# Mutating a minibinder against a Streptosporangiaceae integrase

The target is a site-specific integrase from Streptosporangiaceae.

Target sequence: MTASYDVKFFEITRNKSSKTPSYVVRWSVARKRSSKTYRTKALAESFLSHLRQAAKRGEAFDVDSGLPTSMIKAKDARSVLEFAQAFIEMKWPHAAAKSRDSMSDALATVLPALTKDRAGRPDARELRTILRKLLLLPEDKRSTVPQQHTAAVAWMKAASLDLANLEEAKTVRLALHALTLCLDGKAAASTTIARKRAFFHALLEYAVELCQRRPNSDPLTTSES

Starting binder: NIDKLESLRAILRRALMRFYEVFLEEYEEDKKDMEKELKDAKKKLKDSDDDDEKEELEEEIEYIKEAMKAFKYIYKSYLKFKQ

Folding the sequences together gives this model.
Amino acid sequence: MTASYDVKFFEITRNKSSKTPSYVVRWSVARKRSSKTYRTKALAESFLSHLRQAAKRGEAFDVDSGLPTSMIKAKDARSVLEFAQAFIEMKWPHAAAKSRDSMSDALATVLPALTKDRAGRPDARELRTILRKLLLLPEDKRSTVPQQHTAAVAWMKAASLDLANLEEAKTVRLALHALTLCLDGKAAASTTIARKRAFFHALLEYAVELCQRRPNSDPLTTSES
Amino acid sequence: NIDKLESLRAILRRALMRFYEVFLEEYEEDKKDMEKELKDAKKKLKDSDDDDEKEELEEEIEYIKEAMKAFKYIYKSYLKFKQ
């Protein structure tokens, strides 16, 4: 996957030669042109707005597909872990160090609760370590998995629930309950819980942000995250 | 490619509704708990004679205020979501 920050956007054009009107979004990544056609202007504007916001967040775009790295990872995600990793790719580039740490902490708290019952489960401390230091970093920041952790990493990848399980109320309630606990099983402070739940909420909102029509956000509102 | 993202969006919209169900069940108790934590931290800061403790309490107070802002944001997001 070759990625670039050299992204240019063009005005949406209407294809006048068709009997059914269509609207073309055009952009380029590292001088390679991409386009997508939509039946309505509103759909085209929504897609273009999403791409513009990814660029404003400082996200790299894949040269071959023309899409932001996080969108590619979200498209390919099958498990909760893989989806959380796509979310990390989207949020990390311009997040402050404190925000990166808080996001990693929240996701490392919730992801172990969203796992299948599978033999060989690592202890809670090791699961947190591999999530925070390896799996919940952007791909370009991940070091090689130390030999002592290869089994734990493989376990977490295999045990992570399929995304479809998030539709179930019991699964979401398990996640929210996990966010109320410290590593030792004692209750966390209410403000710690609220902060962790805010990141889990943002994870759940991510797909809505990707595909929904938004008011045009100026750079100032984008920078408030 | 876009179709897969729309399927993921549908799954996560249902998950988000489940999130809001729990959030609303606990809303008033959680709000009161955070307000109490803030009040308690401010009182400790006022009563403290130790500069290191004061600095830690000031950081704690900012942490609590940011958690309360995040809590309010989730409620606003719910109001927008349900319409």

Every structure here is a prediction, and every outcome comes from comparing computed interfaces rather than from measurement.

## The first helix and its neighbors

The first variant changed binder Lys4 to Gly and Arg18 to Lys, both in the first helix. Lys4 had no steady partner, while Arg18 hydrogen-bonded to the backbone of target Glu167 and lay against Ala169 and Val172. The calculation strongly disfavored the pair. Lys18 stayed near those residues but lost the hydrogen bond. That loss may explain the drop, though glycine could also have loosened the helix.

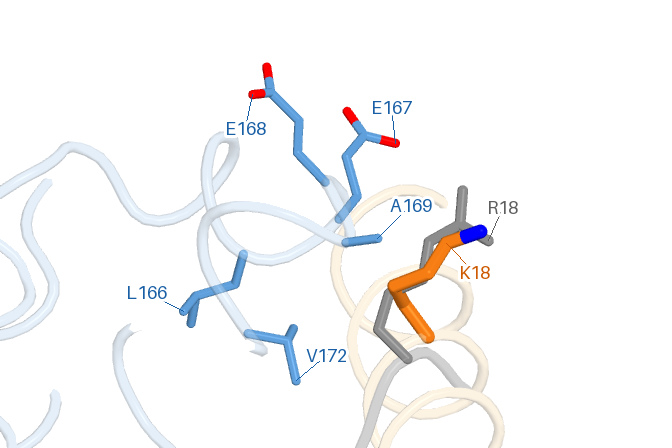
Arg18 to Lys near target Glu167, Ala169 and Val172, with the old side chain gray, the new one orange and the target blue. Each close-up shows one of several predicted models, with close polar atoms joined by dashes; some don't hold up in repeat predictions, and the text doesn't count them.

Next came Ala15 to Leu and Glu37 to Phe. Ala15 had rested on target Leu166, and Glu37 had hydrogen-bonded to the backbone of target Ser190 and Thr191, as well as the Thr191 side chain. This variant scored far below the starting design. Leu15 added contact with Val172, but Phe37 only grazed its site. A phenyl ring cannot replace those hydrogen bonds, which is a likely cause, although crowding by Leu15 remains possible.

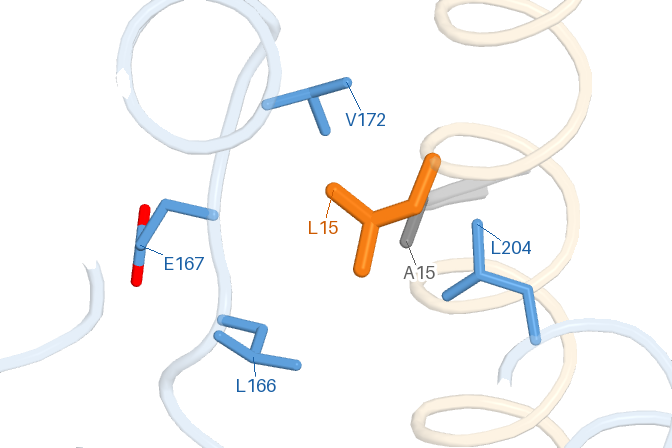
Ala15 to Leu among target Leu166, Glu167, Val172 and Leu204.

Met34 to Thr was paired with Ile74 to Tyr in the second helix. Met34 had covered target Ser190, Thr191 and Ala194, while Ile74 met Ala198 and His201. The result fell far below the starting design. Thr34 made no steady contact, Tyr74 kept only His201, and binder Glu37 lost part of its hydrogen bonding. Threonine may be too short here, or tyrosine too bulky.

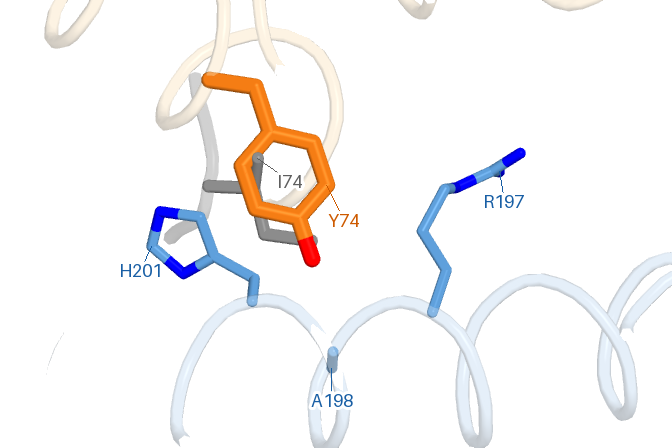
Ile74 to Tyr beside target Arg197, Ala198 and His201.

The following variant tried Arg14 to Lys and Ile64 to Leu. Arg14 had formed a salt bridge with target Glu167, and Ile64 had touched Thr191. It scored level with the starting design, which remained the running best. Both replacements kept their partners, though Lys14 lacked the salt bridge, suggesting that this charge pair mattered little.

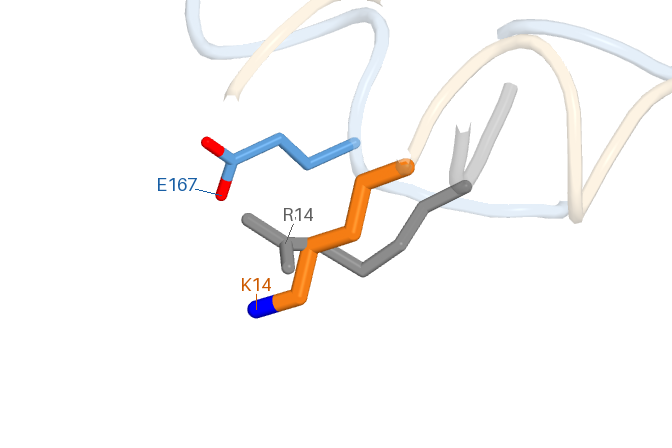
Arg14 to Lys next to target Glu167.

## Along the first helix

Arg9 to Tyr came with Leu12 to Met. Arg9 had lain against target Cys211 and Gln212, and Leu12 against Ala207. The calculation favored this variant, making it the running best, and both mutations were carried forward. Tyr9 added contact with Val208, while Met12 reached Leu163 and Val208 as well as Ala207. A broad ring and a flexible nonpolar chain probably covered this hydrophobic patch more fully, though their contributions could not be separated.

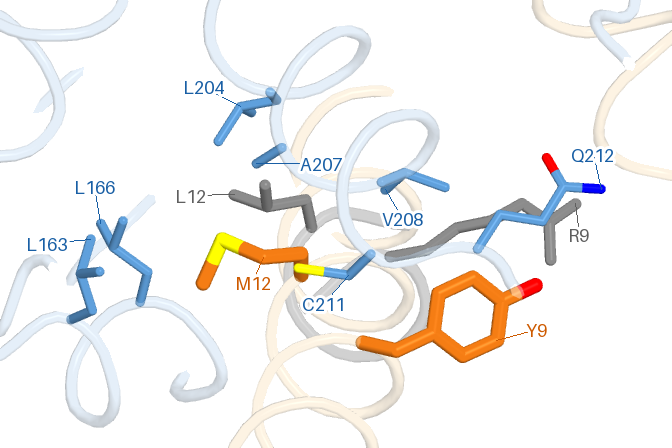
Leu12 to Met and Arg9 to Tyr near target Leu163, Ala207, Val208, Cys211 and Gln212.

Leu5 to Asn and Glu25 to Asp followed. Leu5 had touched target Lys75, and Glu25 had made a salt bridge with Arg173. The variant tied with the running best. Asn5 hydrogen-bonded to target Arg213, while the shorter Asp25 lost its partner. The gain and loss may have cancelled, or both may have been minor.

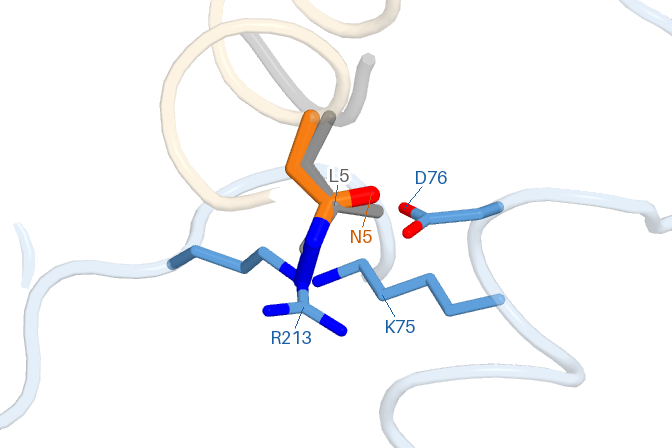
Leu5 to Asn with target Lys75, Asp76 and Arg213.

Another variant changed Leu8 to Met and Arg18 to His. Leu8 had contacted target Leu163 and Cys211, and Arg18 still held the Glu167 backbone. It scored above the running best and replaced it, so both mutations were kept. Met8 only brushed Ala164 and Cys211, but His18 hydrogen-bonded to the backbones of both Glu167 and Ala169 while staying against Val172. The compact polar ring seems well suited to this backbone and is the likelier source of the gain, though it was never tested alone.

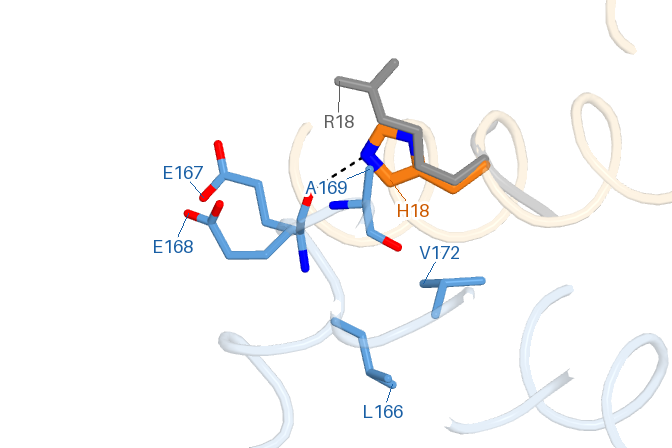
Arg18 to His beside target Glu167, Glu168, Ala169 and Val172.

## Around target Ser190 and Thr191

In the second helix, Glu59 to Asp accompanied Tyr63 to Glu. Glu59 had no regular partner, whereas Tyr63 lay across target Thr191, Thr192 and Arg195. The calculation neither favored nor disfavored the change. Glu63 left that patch for a salt bridge with target Lys98, which Asp59 also skimmed. The new pairing may have offset the lost ring contacts.

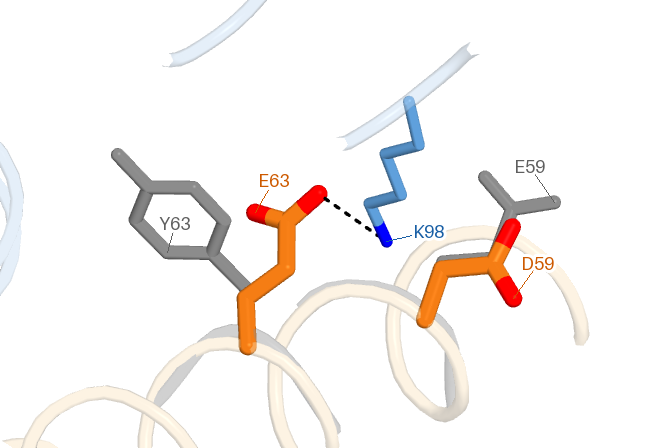
Tyr63 to Glu and Glu59 to Asp near target Lys98, with the old binder laid onto the new pose.

Met34 to Ile was then combined with Ala67 to Gly. Met34 had spanned target Ser190, Thr191 and Ala194, and Ala67 had sat against Thr191 and Arg195. This came out about even with the running best. Ile34 retained Ser190 and Thr191, while Gly67 made only faint contact. Unlike threonine, isoleucine apparently supplied enough nonpolar bulk to stay on the target.

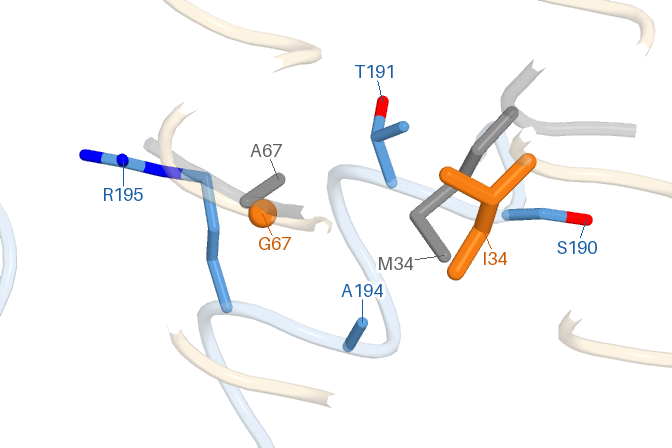
Met34 to Ile and Ala67 to Gly facing target Ser190, Thr191, Ala194 and Arg195.

Arg14 to Met and Asp33 to Asn each removed a charge. Arg14 had paired with target Glu167, and Asp33 had hydrogen-bonded to Ser190. The variant scored much like the running best. Met14 still leaned on Glu167, and Asn33 preserved the hydrogen bond, so neither charge appeared essential.

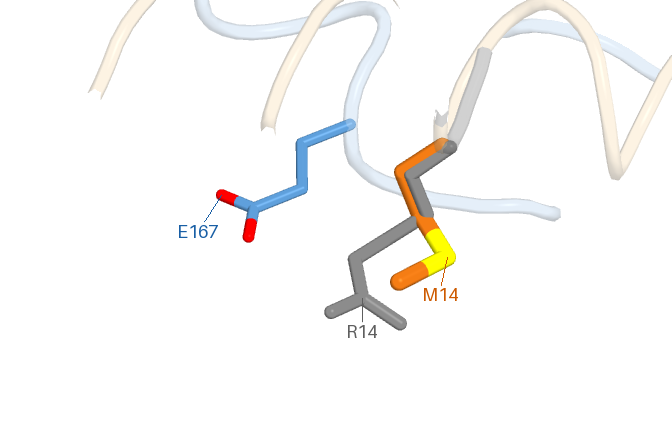
Arg14 to Met alongside target Glu167.

## The binder's tyrosines

Tyr9 to Phe and Tyr73 to Phe each deleted a hydroxyl. Tyr9 had covered target Val208, Cys211 and Gln212, while Tyr73 touched His201 and hydrogen-bonded to Glu205. The calculation showed no real preference. Phe9 kept the same neighbors, suggesting that its ring was enough. Phe73 hardly reached Glu205, and binder Ser77 also lost its bond to that residue. The contacts do not explain why those losses cost so little.

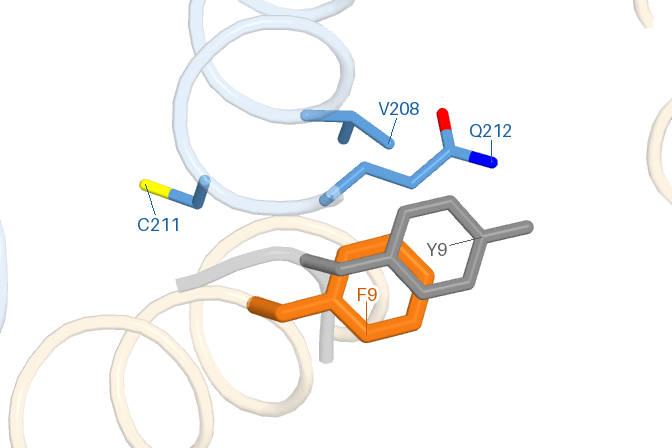
Tyr9 to Phe against target Val208, Cys211 and Gln212.

Tyr9 to Phe returned with Tyr63 to Met, altering the rings that lay by target Val208 and Thr191, respectively. This variant also matched the running best. Phe9 again held its place, while Met63 moved to target Lys98. Since methionine cannot form a salt bridge, position 63 seemed to need neither a ring nor a charge.

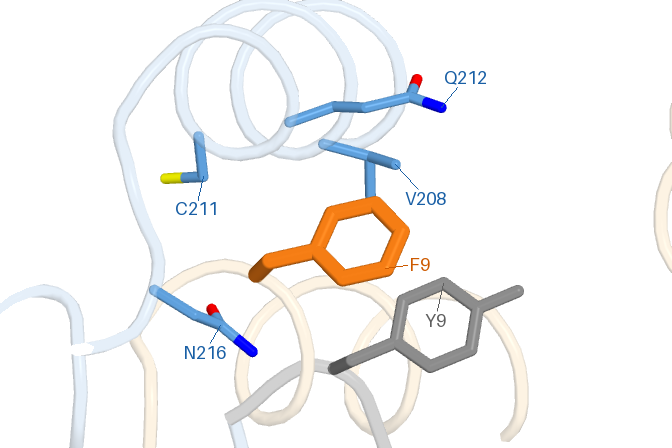
Tyr9 to Phe with target Val208, Cys211, Gln212 and Asn216.

## The patches at target Glu167 and Thr191

Arg14 to Lys was next tried with Ala67 to Gly, changing the salt bridge partner of target Glu167 and the methyl group against Thr191 and Arg195. The calculation was indifferent. Lys14 kept the salt bridge this time, and Gly67 again made only glancing contact. Binder Asp33 lost its bond to Ser190, while binder Glu66 paired with Lys98, so small shifts may have balanced out.

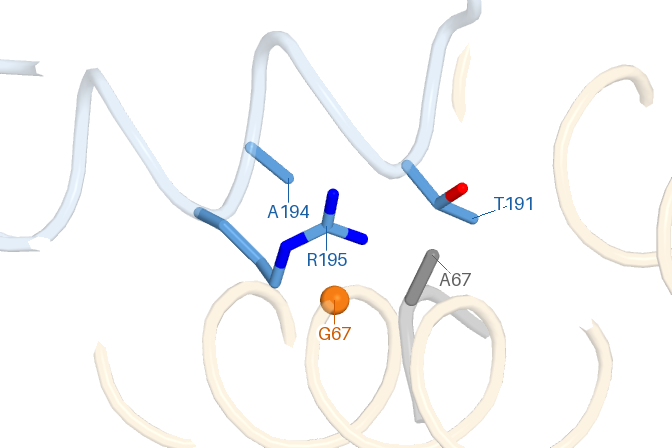
Ala67 to Gly near target Thr191, Ala194 and Arg195.

Ile11 to Leu and Met34 to Leu exchanged nonpolar side chains. Ile11 had touched target Ala164 and Glu167, and Met34 had touched Ser190, Thr191 and Ala194. The variant scored neither clearly above nor below the running best. Each leucine inherited the same partners, suggesting that similar size and hydrophobicity mattered more than exact shape.

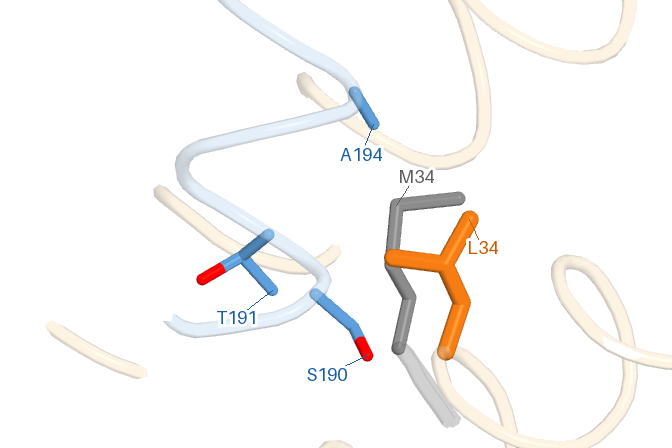
Met34 to Leu over target Ser190, Thr191 and Ala194.

Lys4 to Glu was joined by His18 to Tyr. Lys4 had no lasting contact, while His18 bonded to the backbone at target Glu167 and Ala169. The pair finished on a par with the running best. Glu4 remained unengaged, and Tyr18 gave up the Ala169 bond but kept the one to Glu167 and added contact with Glu168. Arginine, histidine and tyrosine all made the Glu167 bond that lysine missed, supporting its likely importance.

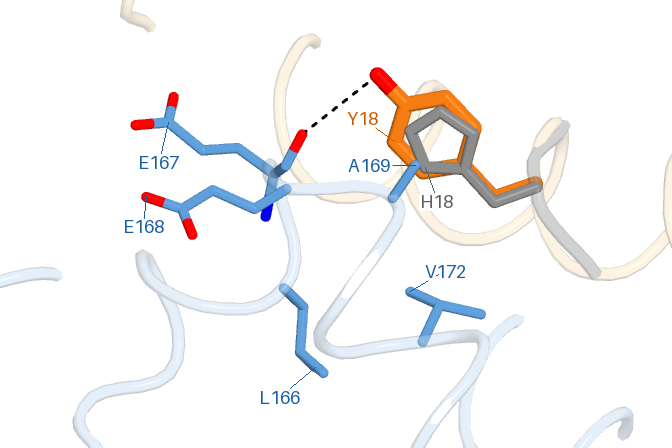
His18 to Tyr beside target Glu167, Glu168, Ala169 and Val172.

Glu53 to Asp came with Tyr63 to Glu. Glu53 had no steady partner, and Tyr63 had rested on target Thr191, Thr192 and Arg195. The outcome was essentially unchanged. Asp53 found no partner either, and Glu63 again formed a salt bridge with target Lys98, reinforcing the impression that position 63 was adaptable.

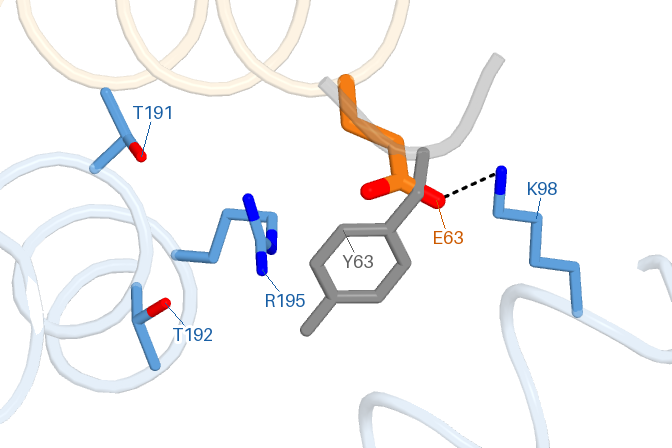
Tyr63 to Glu with target Lys98, Thr191, Thr192 and Arg195.

Tyr20 to Ala and Glu37 to Asp shortened two side chains. Tyr20 had both leaned on and hydrogen-bonded to target His201, while Glu37 bonded to Ser190 and Thr191. This variant was heavily disfavored against the running best. Ala20 lost contact, binder Tyr73 also left His201, and Asp37 scarcely reached its former partners. Aspartate kept the charge but probably lacked the length, though either mutation could have driven the drop.

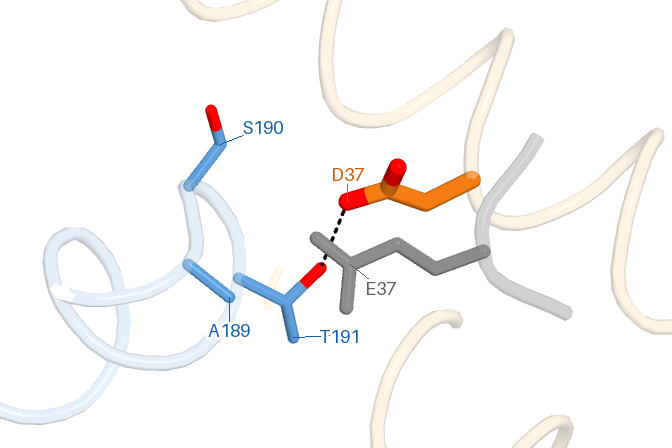
Glu37 to Asp near target Ala189, Ser190 and Thr191.

## What this target wants

The best design overall carried Leu8 to Met, Arg9 to Tyr, Leu12 to Met and Arg18 to His. It scored above the starting design, with a confidently predicted interface.

Final binder: NIDKLESMYAIMRRALMHFYEVFLEEYEEDKKDMEKELKDAKKKLKDSDDDDEKEELEEEIEYIKEAMKAFKYIYKSYLKFKQ

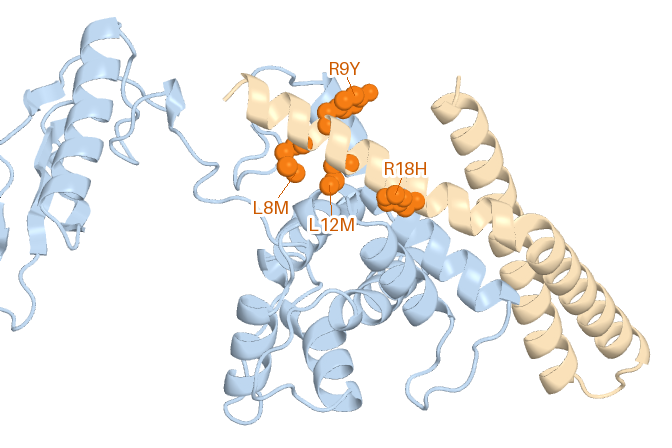
The final complex, with the target pale blue, the binder pale orange and the side chains that differ from the start as orange spheres.

The predictions favor nonpolar coverage around target Val208, with an aromatic ring at binder position 9 and methionine at 12. Binder Leu16 and Phe19 extended that coverage toward target Leu204 and Leu176, but were never varied. At position 18, the predictions favor histidine or tyrosine hydrogen-bonding to the target's Glu167 backbone.

Near target Ser190 and Thr191, they favor glutamate at binder position 37 and methionine, leucine or isoleucine at 34. Tyr20 and Ile74 look worth keeping against target His201, as does the small Ala15 against Leu166. Binder positions 14 and 63 tolerated quite different side chains.

The predictions argue against losing the backbone hydrogen bonds from binder positions 18 and 37, or shrinking 20 and 34 out of reach of the target. Gly4, Leu15 and Tyr74 also warrant caution. Each strongly disfavored variant carried two mutations, however, so the blame for any single one remains an inference.